# Side-chain replacements in an antibody Fv directed at a DUF2622 protein

A glutamate projecting from a helix stood out in the target site, ringed by residues from two heavy-chain loops of the starting antibody Fv. The target was a DUF2622 domain-containing protein from Enterobacteriaceae, and the site also took in a histidine-bearing loop and an acidic C-terminal tail.

Target sequence: MAKFTVRVELHGAGDSHYDALYEAMAAEGFTKTITSVSGVVYDLPHGEYNYSSEESVGEVRTKVSAIADKIISNSVLVTRSSGRSWVGLDETDEE

Starting design: VH: QVQLQQPGAELVKPGASVKLSCKASGYLFIYGPMNWVKQRPGQGLEWIGNIYPKKLKTNYNEKFKRKATLTVDTSSSTAYMQLSSLTSDDSAVYYCVRDSHYYYSLSYWGQGTLVTVSA VL: DIVMTQAAPSVSVTPGESVSISCRSSKSLLKSNGNNRLYWFLQRPGQSPQLLIYRASNRASGVPDRFSGSGSGTAFTLRISRVEAEDVGVYYCLQLEQKPPTFGAGTKLELK

All structures and binding outcomes described here were computed, not measured. Binder residues are marked HC (heavy chain) or LC (light chain) and numbered sequentially along each chain; residues without either mark belong to the target. Each variant was built on the working design, the best one up to that point, and compared with it.

## The heavy-chain CDR2 and CDR3 loops

The first variant was HC Leu56Gly/Arg98Lys. HC Leu56 had no stable target contact, while HC Arg98, at the base of CDR3, formed a salt bridge with the helix glutamate, Glu23. The predicted effect on binding was favorable, and both replacements were kept. HC Lys98 preserved the bridge, and HC Lys57 gained one to Glu95. Glycine may have freed its neighbor to reach the tail, although neither replacement was tested alone.

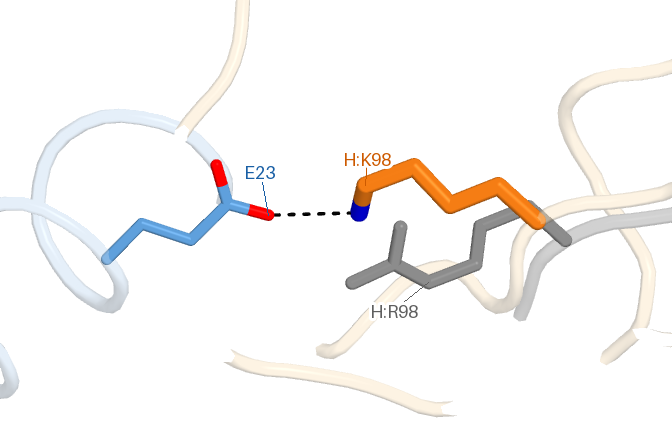
HC Arg98Lys beside target Glu23, with the old side chain in gray, the new one in orange and the target in blue. Each close-up shows one of several predicted models, with close polar atoms joined by dashes; a bond that most other predictions lack is treated as absent in the text.

In HC Tyr52His/Tyr102Asn, the first tyrosine had only grazed Glu95. The second had rested against Asp15, Tyr18 and His46, with backbone hydrogen bonds to Asp19 and His46. Relative to the working design, the pair sharply lowered predicted affinity and was discarded. No reliable binding arrangement emerged. Loss of the aromatic surface at HC 102 seemed the likelier cause, given how much it had touched.

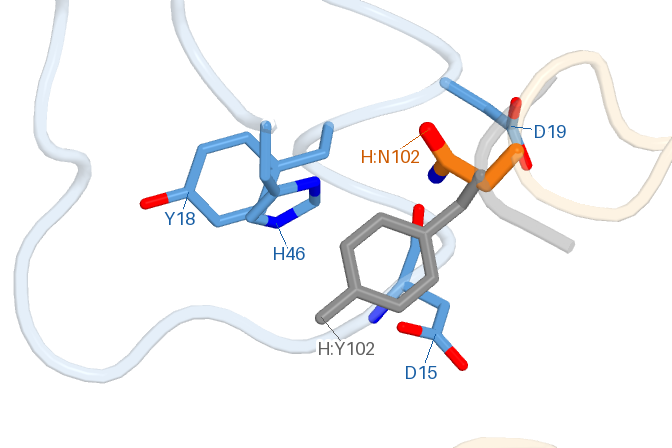
HC Tyr102Asn with target Asp15, Tyr18, Asp19 and His46.

## The acidic tail and the helix face

LC Lys31Arg/Leu96Asn replaced a CDR1 lysine without a lasting contact and a CDR3 leucine at the edge of Asp93. This variant was predicted to bind more tightly and became the working design. LC Arg31 formed salt bridges with Asp90 and Asp93 and a hydrogen bond to the Glu91 backbone, while LC Asn96 remained peripheral. Arginine's broad guanidinium group can engage several acceptors at once, which probably suited the tail.

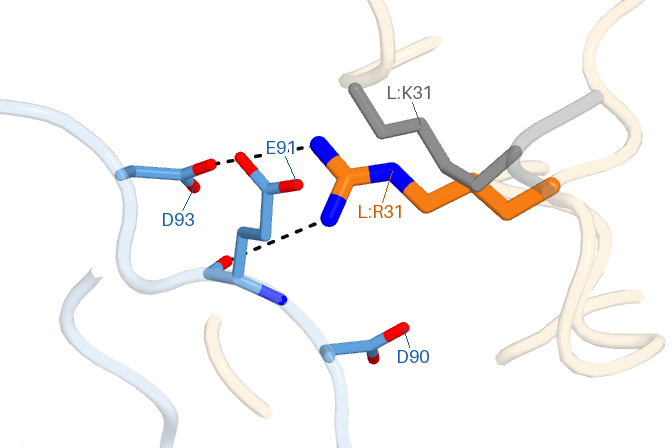
LC Lys31Arg with target Asp90, Glu91 and Asp93.

Next came HC Lys98Arg/His101Asn. The lysine had paired with Glu23, and the histidine had lain against Asp19, Tyr22 and Glu23, hydrogen bonding to both acids. The combination greatly worsened modelled binding and was dropped. The complex could not be placed with confidence. Because the starting design had accommodated HC Arg98, suspicion fell mainly on removal of the histidine ring from the helix.

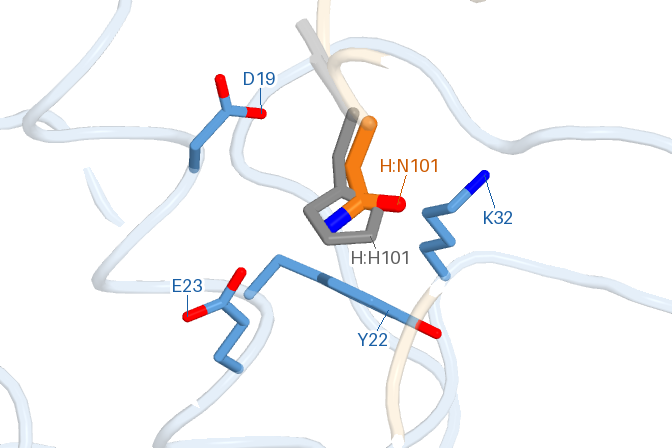
HC His101Asn with target Asp19, Tyr22, Glu23 and Lys32.

HC Tyr104Gly/LC Asn33Ser altered both chains. The tyrosine had hydrogen bonded to Lys32 and leaned on Asp43, and the asparagine had bonded to Asp90 and the Gly88 backbone. The computed effect on binding was detrimental, so the working design stood. HC Gly104 made no sustained contact, whereas LC Ser33 still touched Gly88 and bonded to Asp90. Salt bridges from LC Arg31 and LC Arg55 to Asp90 also disappeared. Glycine may have both removed a contact surface and loosened the heavy-chain loop.

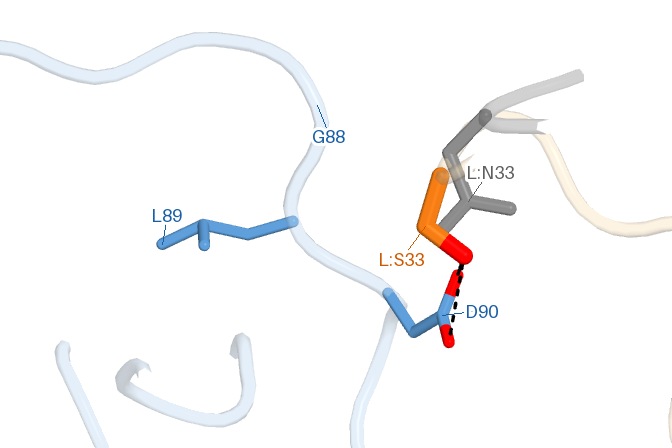
LC Asn33Ser with target Gly88, Leu89 and Asp90.

HC Leu28Ala/LC Lys99Arg changed a leucine that met Glu23 through both packing and a backbone hydrogen bond, and a lysine bonded to the Glu94 backbone. With the working design as the baseline, predicted affinity fell, and the variant was set aside. Both hydrogen bonds survived, but alanine no longer packed against Glu23. This suggested that the longer nonpolar side chain had usefully covered part of the helix.

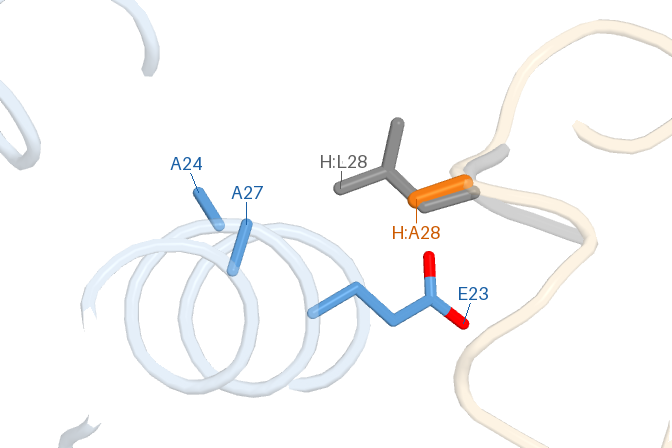
HC Leu28Ala with target Glu23, Ala24 and Ala27.

## The CDR1 loops and light-chain CDR3

HC Gly32Ala/LC Ser32Arg enlarged two CDR1 residues, neither in regular contact with the target. This variant was expected to bind more tightly than the working design and replaced it. HC Ala32 merely brushed Glu23, as LC Arg32 did Glu91, so direct contacts explained little. A stiffer heavy-chain loop or extra positive charge near the tail could have contributed.

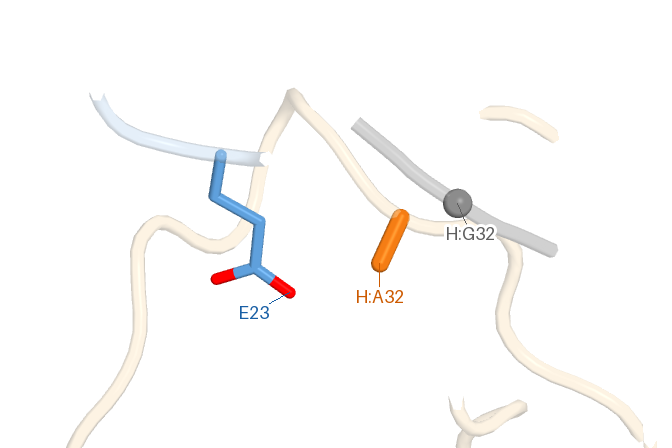
HC Gly32Ala with target Glu23.

The next case was LC Asn33Asp/Asn96Lys. LC Asn33 had hydrogen bonded to Gly88 and Asp90, while LC Asn96 had scarcely reached Asp93. The pair made predicted binding much worse and was not retained. LC Asp33 put a negative charge close to Asp90, LC Lys96 made only glancing contacts, and HC Tyr104 lost its hold on Lys32 and Asp43. Repulsion between the carboxylates was the most plausible explanation.

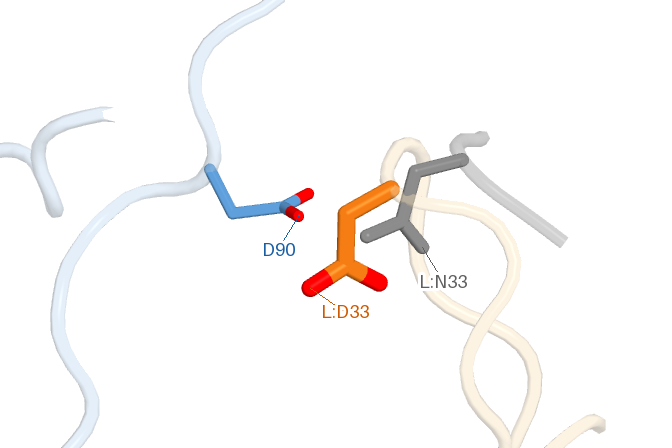
LC Asn33Asp near target Asp90, with the old binder overlaid on the new pose.

LC Asn33Ser/Lys99Arg/Pro101Tyr again replaced the asparagine facing Gly88 and Asp90. The lysine had bonded to the backbone of Glu94 and Glu95, and the proline had no consistent partner. The effect on modelled binding was favorable, and all three replacements were carried forward.

LC Ser33 held Asp90 through both its side chain and its backbone, while LC Arg99 and LC Tyr101 made no stable contact. Along the helix, HC Lys98 gained a salt bridge to Asp19 and HC Tyr102 reached Tyr22, although HC His101 let go of Glu23. The serine and arginine replacements had each appeared in a variant predicted to bind less well, so their value may have depended on context. Removing the proline might also have altered how the two chains sat together.

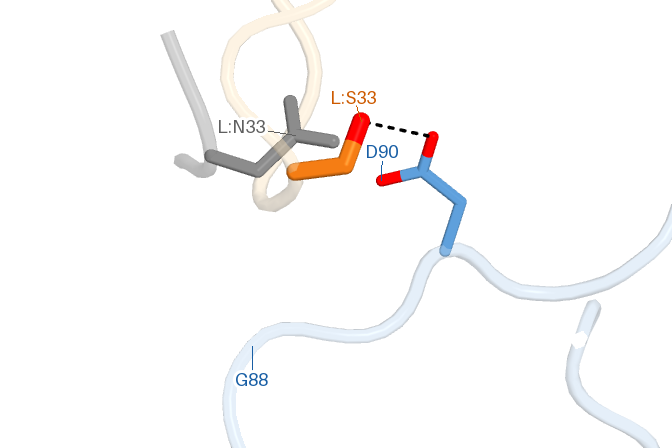
LC Asn33Ser with target Gly88 and Asp90, the old binder overlaid on the new pose.

## The heavy-chain CDR3 tip and its flanks

In HC His101Arg/LC Arg31Tyr, the histidine had rested on Tyr22 and made backbone hydrogen bonds to Asp19 and Lys32. The arginine had engaged Asp90, Glu91 and Asp93. Against the working design, computed affinity dropped steeply, and the variant was rejected. The binder shifted, with HC Arg101 reaching Asp43 and Glu94 and HC Tyr102 leaving Tyr18. LC Tyr31 kept only the packing against Asp90. A new salt bridge to Asp43 apparently could not offset the disruption at both helix and tail.

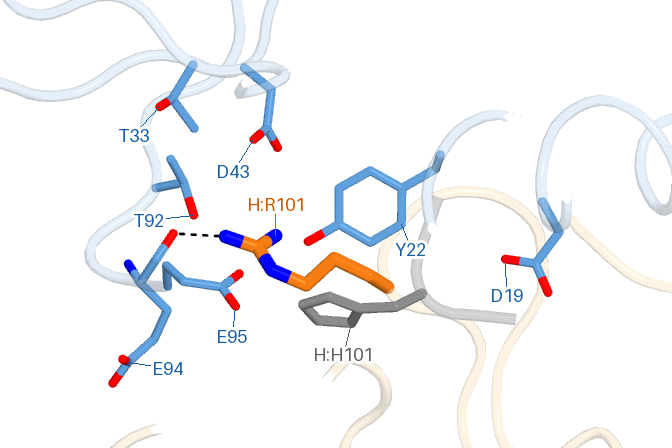
HC His101Arg with target residues including Asp19, Tyr22, Asp43 and Glu94.

HC Tyr102Arg/Tyr108Glu exchanged two rings for charges. HC Tyr102 had nestled among Tyr18, Tyr22, Lys32 and His46, hydrogen bonding to His46 and the Gly47 backbone, whereas HC Tyr108 had only skimmed Ser16. This variant was predicted to bind far less tightly and was not adopted. Neither new residue held a target contact, and neighboring contacts with Asp19 were lost. The largely aromatic pocket seemed to need a ring more than a positive charge, despite the target's overall acidity.

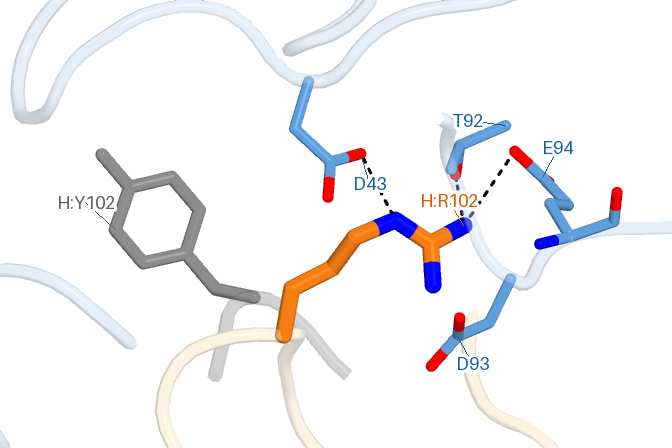
HC Tyr102Arg with target Asp43, Thr92, Asp93 and Glu94, the old binder overlaid on the new pose.

HC Tyr104Ser/LC Arg31Trp involved two residues converging on Asp93. The tyrosine had also hydrogen bonded to Lys32, Asp43 and Thr92, and the arginine to the Glu91 backbone. Together the replacements severely worsened expected binding, and neither was kept. HC Ser104 lost contact with the target, while LC Trp31 lay against Asp90 and Asp93 without a salt bridge. Serine was probably too short to reach these partners, and tryptophan offered bulk in place of charge pairing.

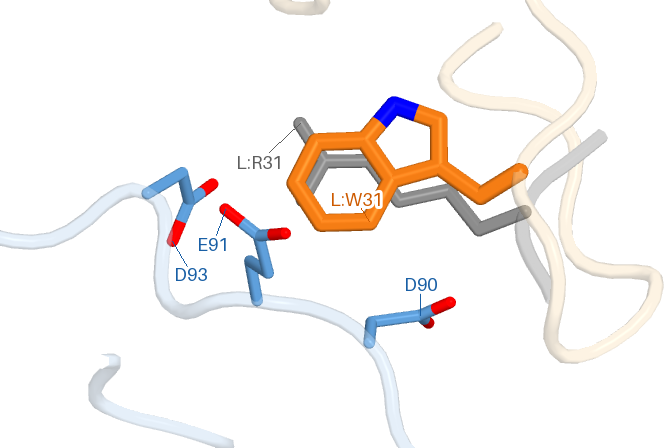
LC Arg31Trp with target Asp90, Glu91 and Asp93.

## The helix contacts of heavy-chain CDR1 and CDR3

HC Leu28Arg/Tyr31Arg replaced two residues that packed against Glu23, the tyrosine also covering Ala26 and Ala27. The predicted effect on binding was detrimental, and the working design was unchanged. HC Arg28 touched Ala27 and HC Arg31 touched Ala26, but neither paired with Glu23. This end of the helix appeared to favor nonpolar cover for its alanines and the glutamate's hydrocarbon stem.

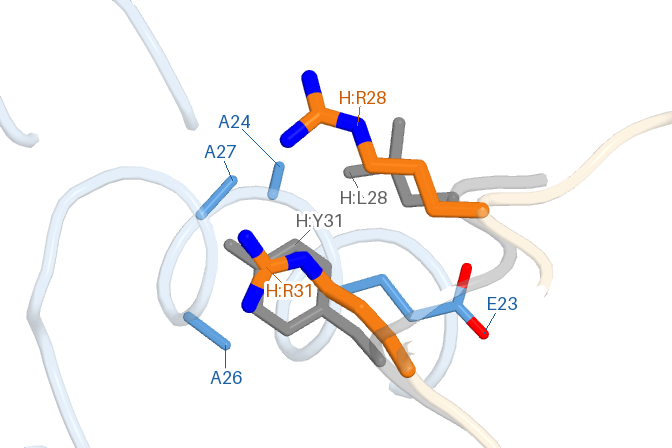
HC Leu28Arg/Tyr31Arg with target Glu23, Ala24, Ala26 and Ala27.

HC Tyr31Trp/HC Tyr102Thr/LC Arg31Tyr changed the ring over Glu23, Ala26 and Ala27, the ring in the His46 pocket, and the arginine paired with Asp93. Compared with the working design, the combination greatly reduced modelled affinity and was discarded. HC Trp31 touched only Ala26, and LC Tyr31 only Asp90. HC Thr102 bonded to Asp19 and met His46, but did not reach Tyr18 or Tyr22. Losses in all three regions probably added up.

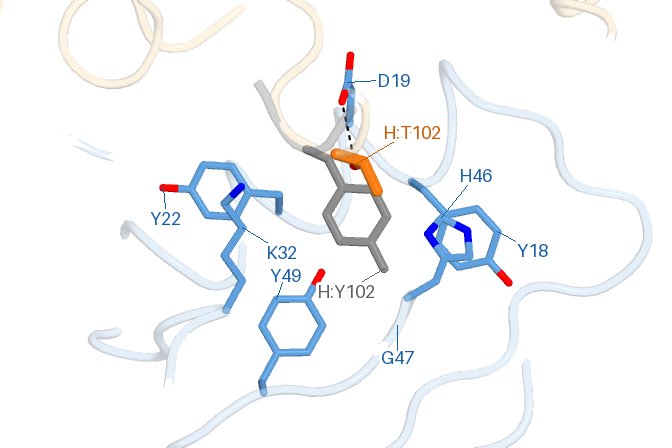
HC Tyr102Thr with target residues including Tyr18, Asp19, Tyr22, Lys32 and His46.

HC Tyr31Lys/Tyr104Gln replaced the same helix-covering ring and the tyrosine linking Lys32 and Asp43 to the tail. This variant was computed to bind much less tightly than the working design and was dropped. HC Lys31 only grazed Tyr22 and Ala26, and HC Gln104 hardly met Asp43. Flexible polar chains seemed poor substitutes for the flat rings, though their separate effects were unresolved.

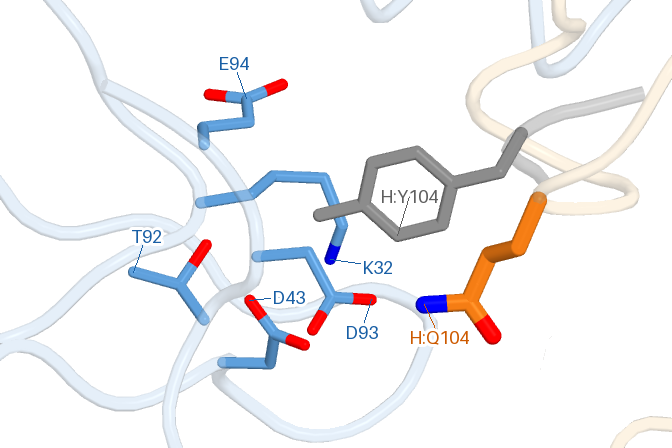
HC Tyr104Gln with target Lys32, Asp43, Thr92, Asp93 and Glu94.

## The assembled interface

The best design overall carried HC Gly32Ala/Leu56Gly/Arg98Lys and LC Lys31Arg/Ser32Arg/Asn33Ser/Leu96Asn/Lys99Arg/Pro101Tyr. It was predicted to bind far better than the starting design, and its interface was modelled with confidence.

Final design: VH: QVQLQQPGAELVKPGASVKLSCKASGYLFIYAPMNWVKQRPGQGLEWIGNIYPKKGKTNYNEKFKRKATLTVDTSSSTAYMQLSSLTSDDSAVYYCVKDSHYYYSLSYWGQGTLVTVSA VL: DIVMTQAAPSVSVTPGESVSISCRSSKSLLRRSGNNRLYWFLQRPGQSPQLLIYRASNRASGVPDRFSGSGSGTAFTLRISRVEAEDVGVYYCLQNEQRPYTFGAGTKLELK

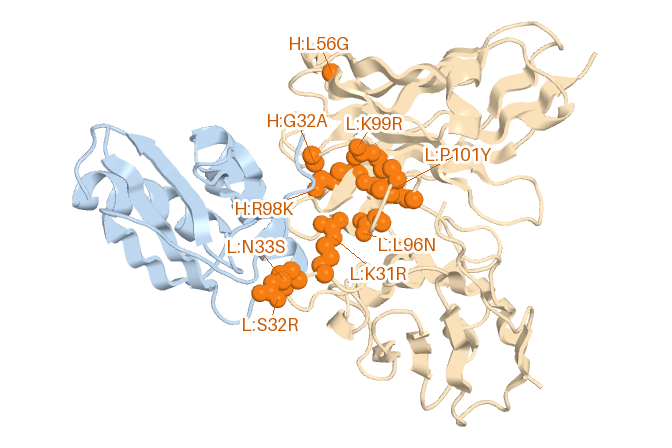
The whole final complex, with the target in pale blue, the binder in pale orange and side chains that differ from the start as orange spheres.

The predictions favored an aromatic heavy-chain CDR3: HC His101 against Tyr22, HC Tyr102 in the pocket beside His46, and HC Tyr104 spanning Lys32, Asp43 and the tail. On the helix, they favored nonpolar cover from HC Leu28 and HC Tyr31, with HC Lys98 pairing with Asp19 and Glu23. At the tail, they favored arginine at LC 31 and a small, neutral hydrogen-bonding residue at LC 33.

Because replacements were always made in groups, these preferences remain inferences. The predictions argued against placing an acid next to Asp90, exchanging LC Arg31 for an aromatic residue, or trading the contacting rings for small or flexible side chains. Even on this acidic target, added positive charge was favored only where it left the existing packing in place.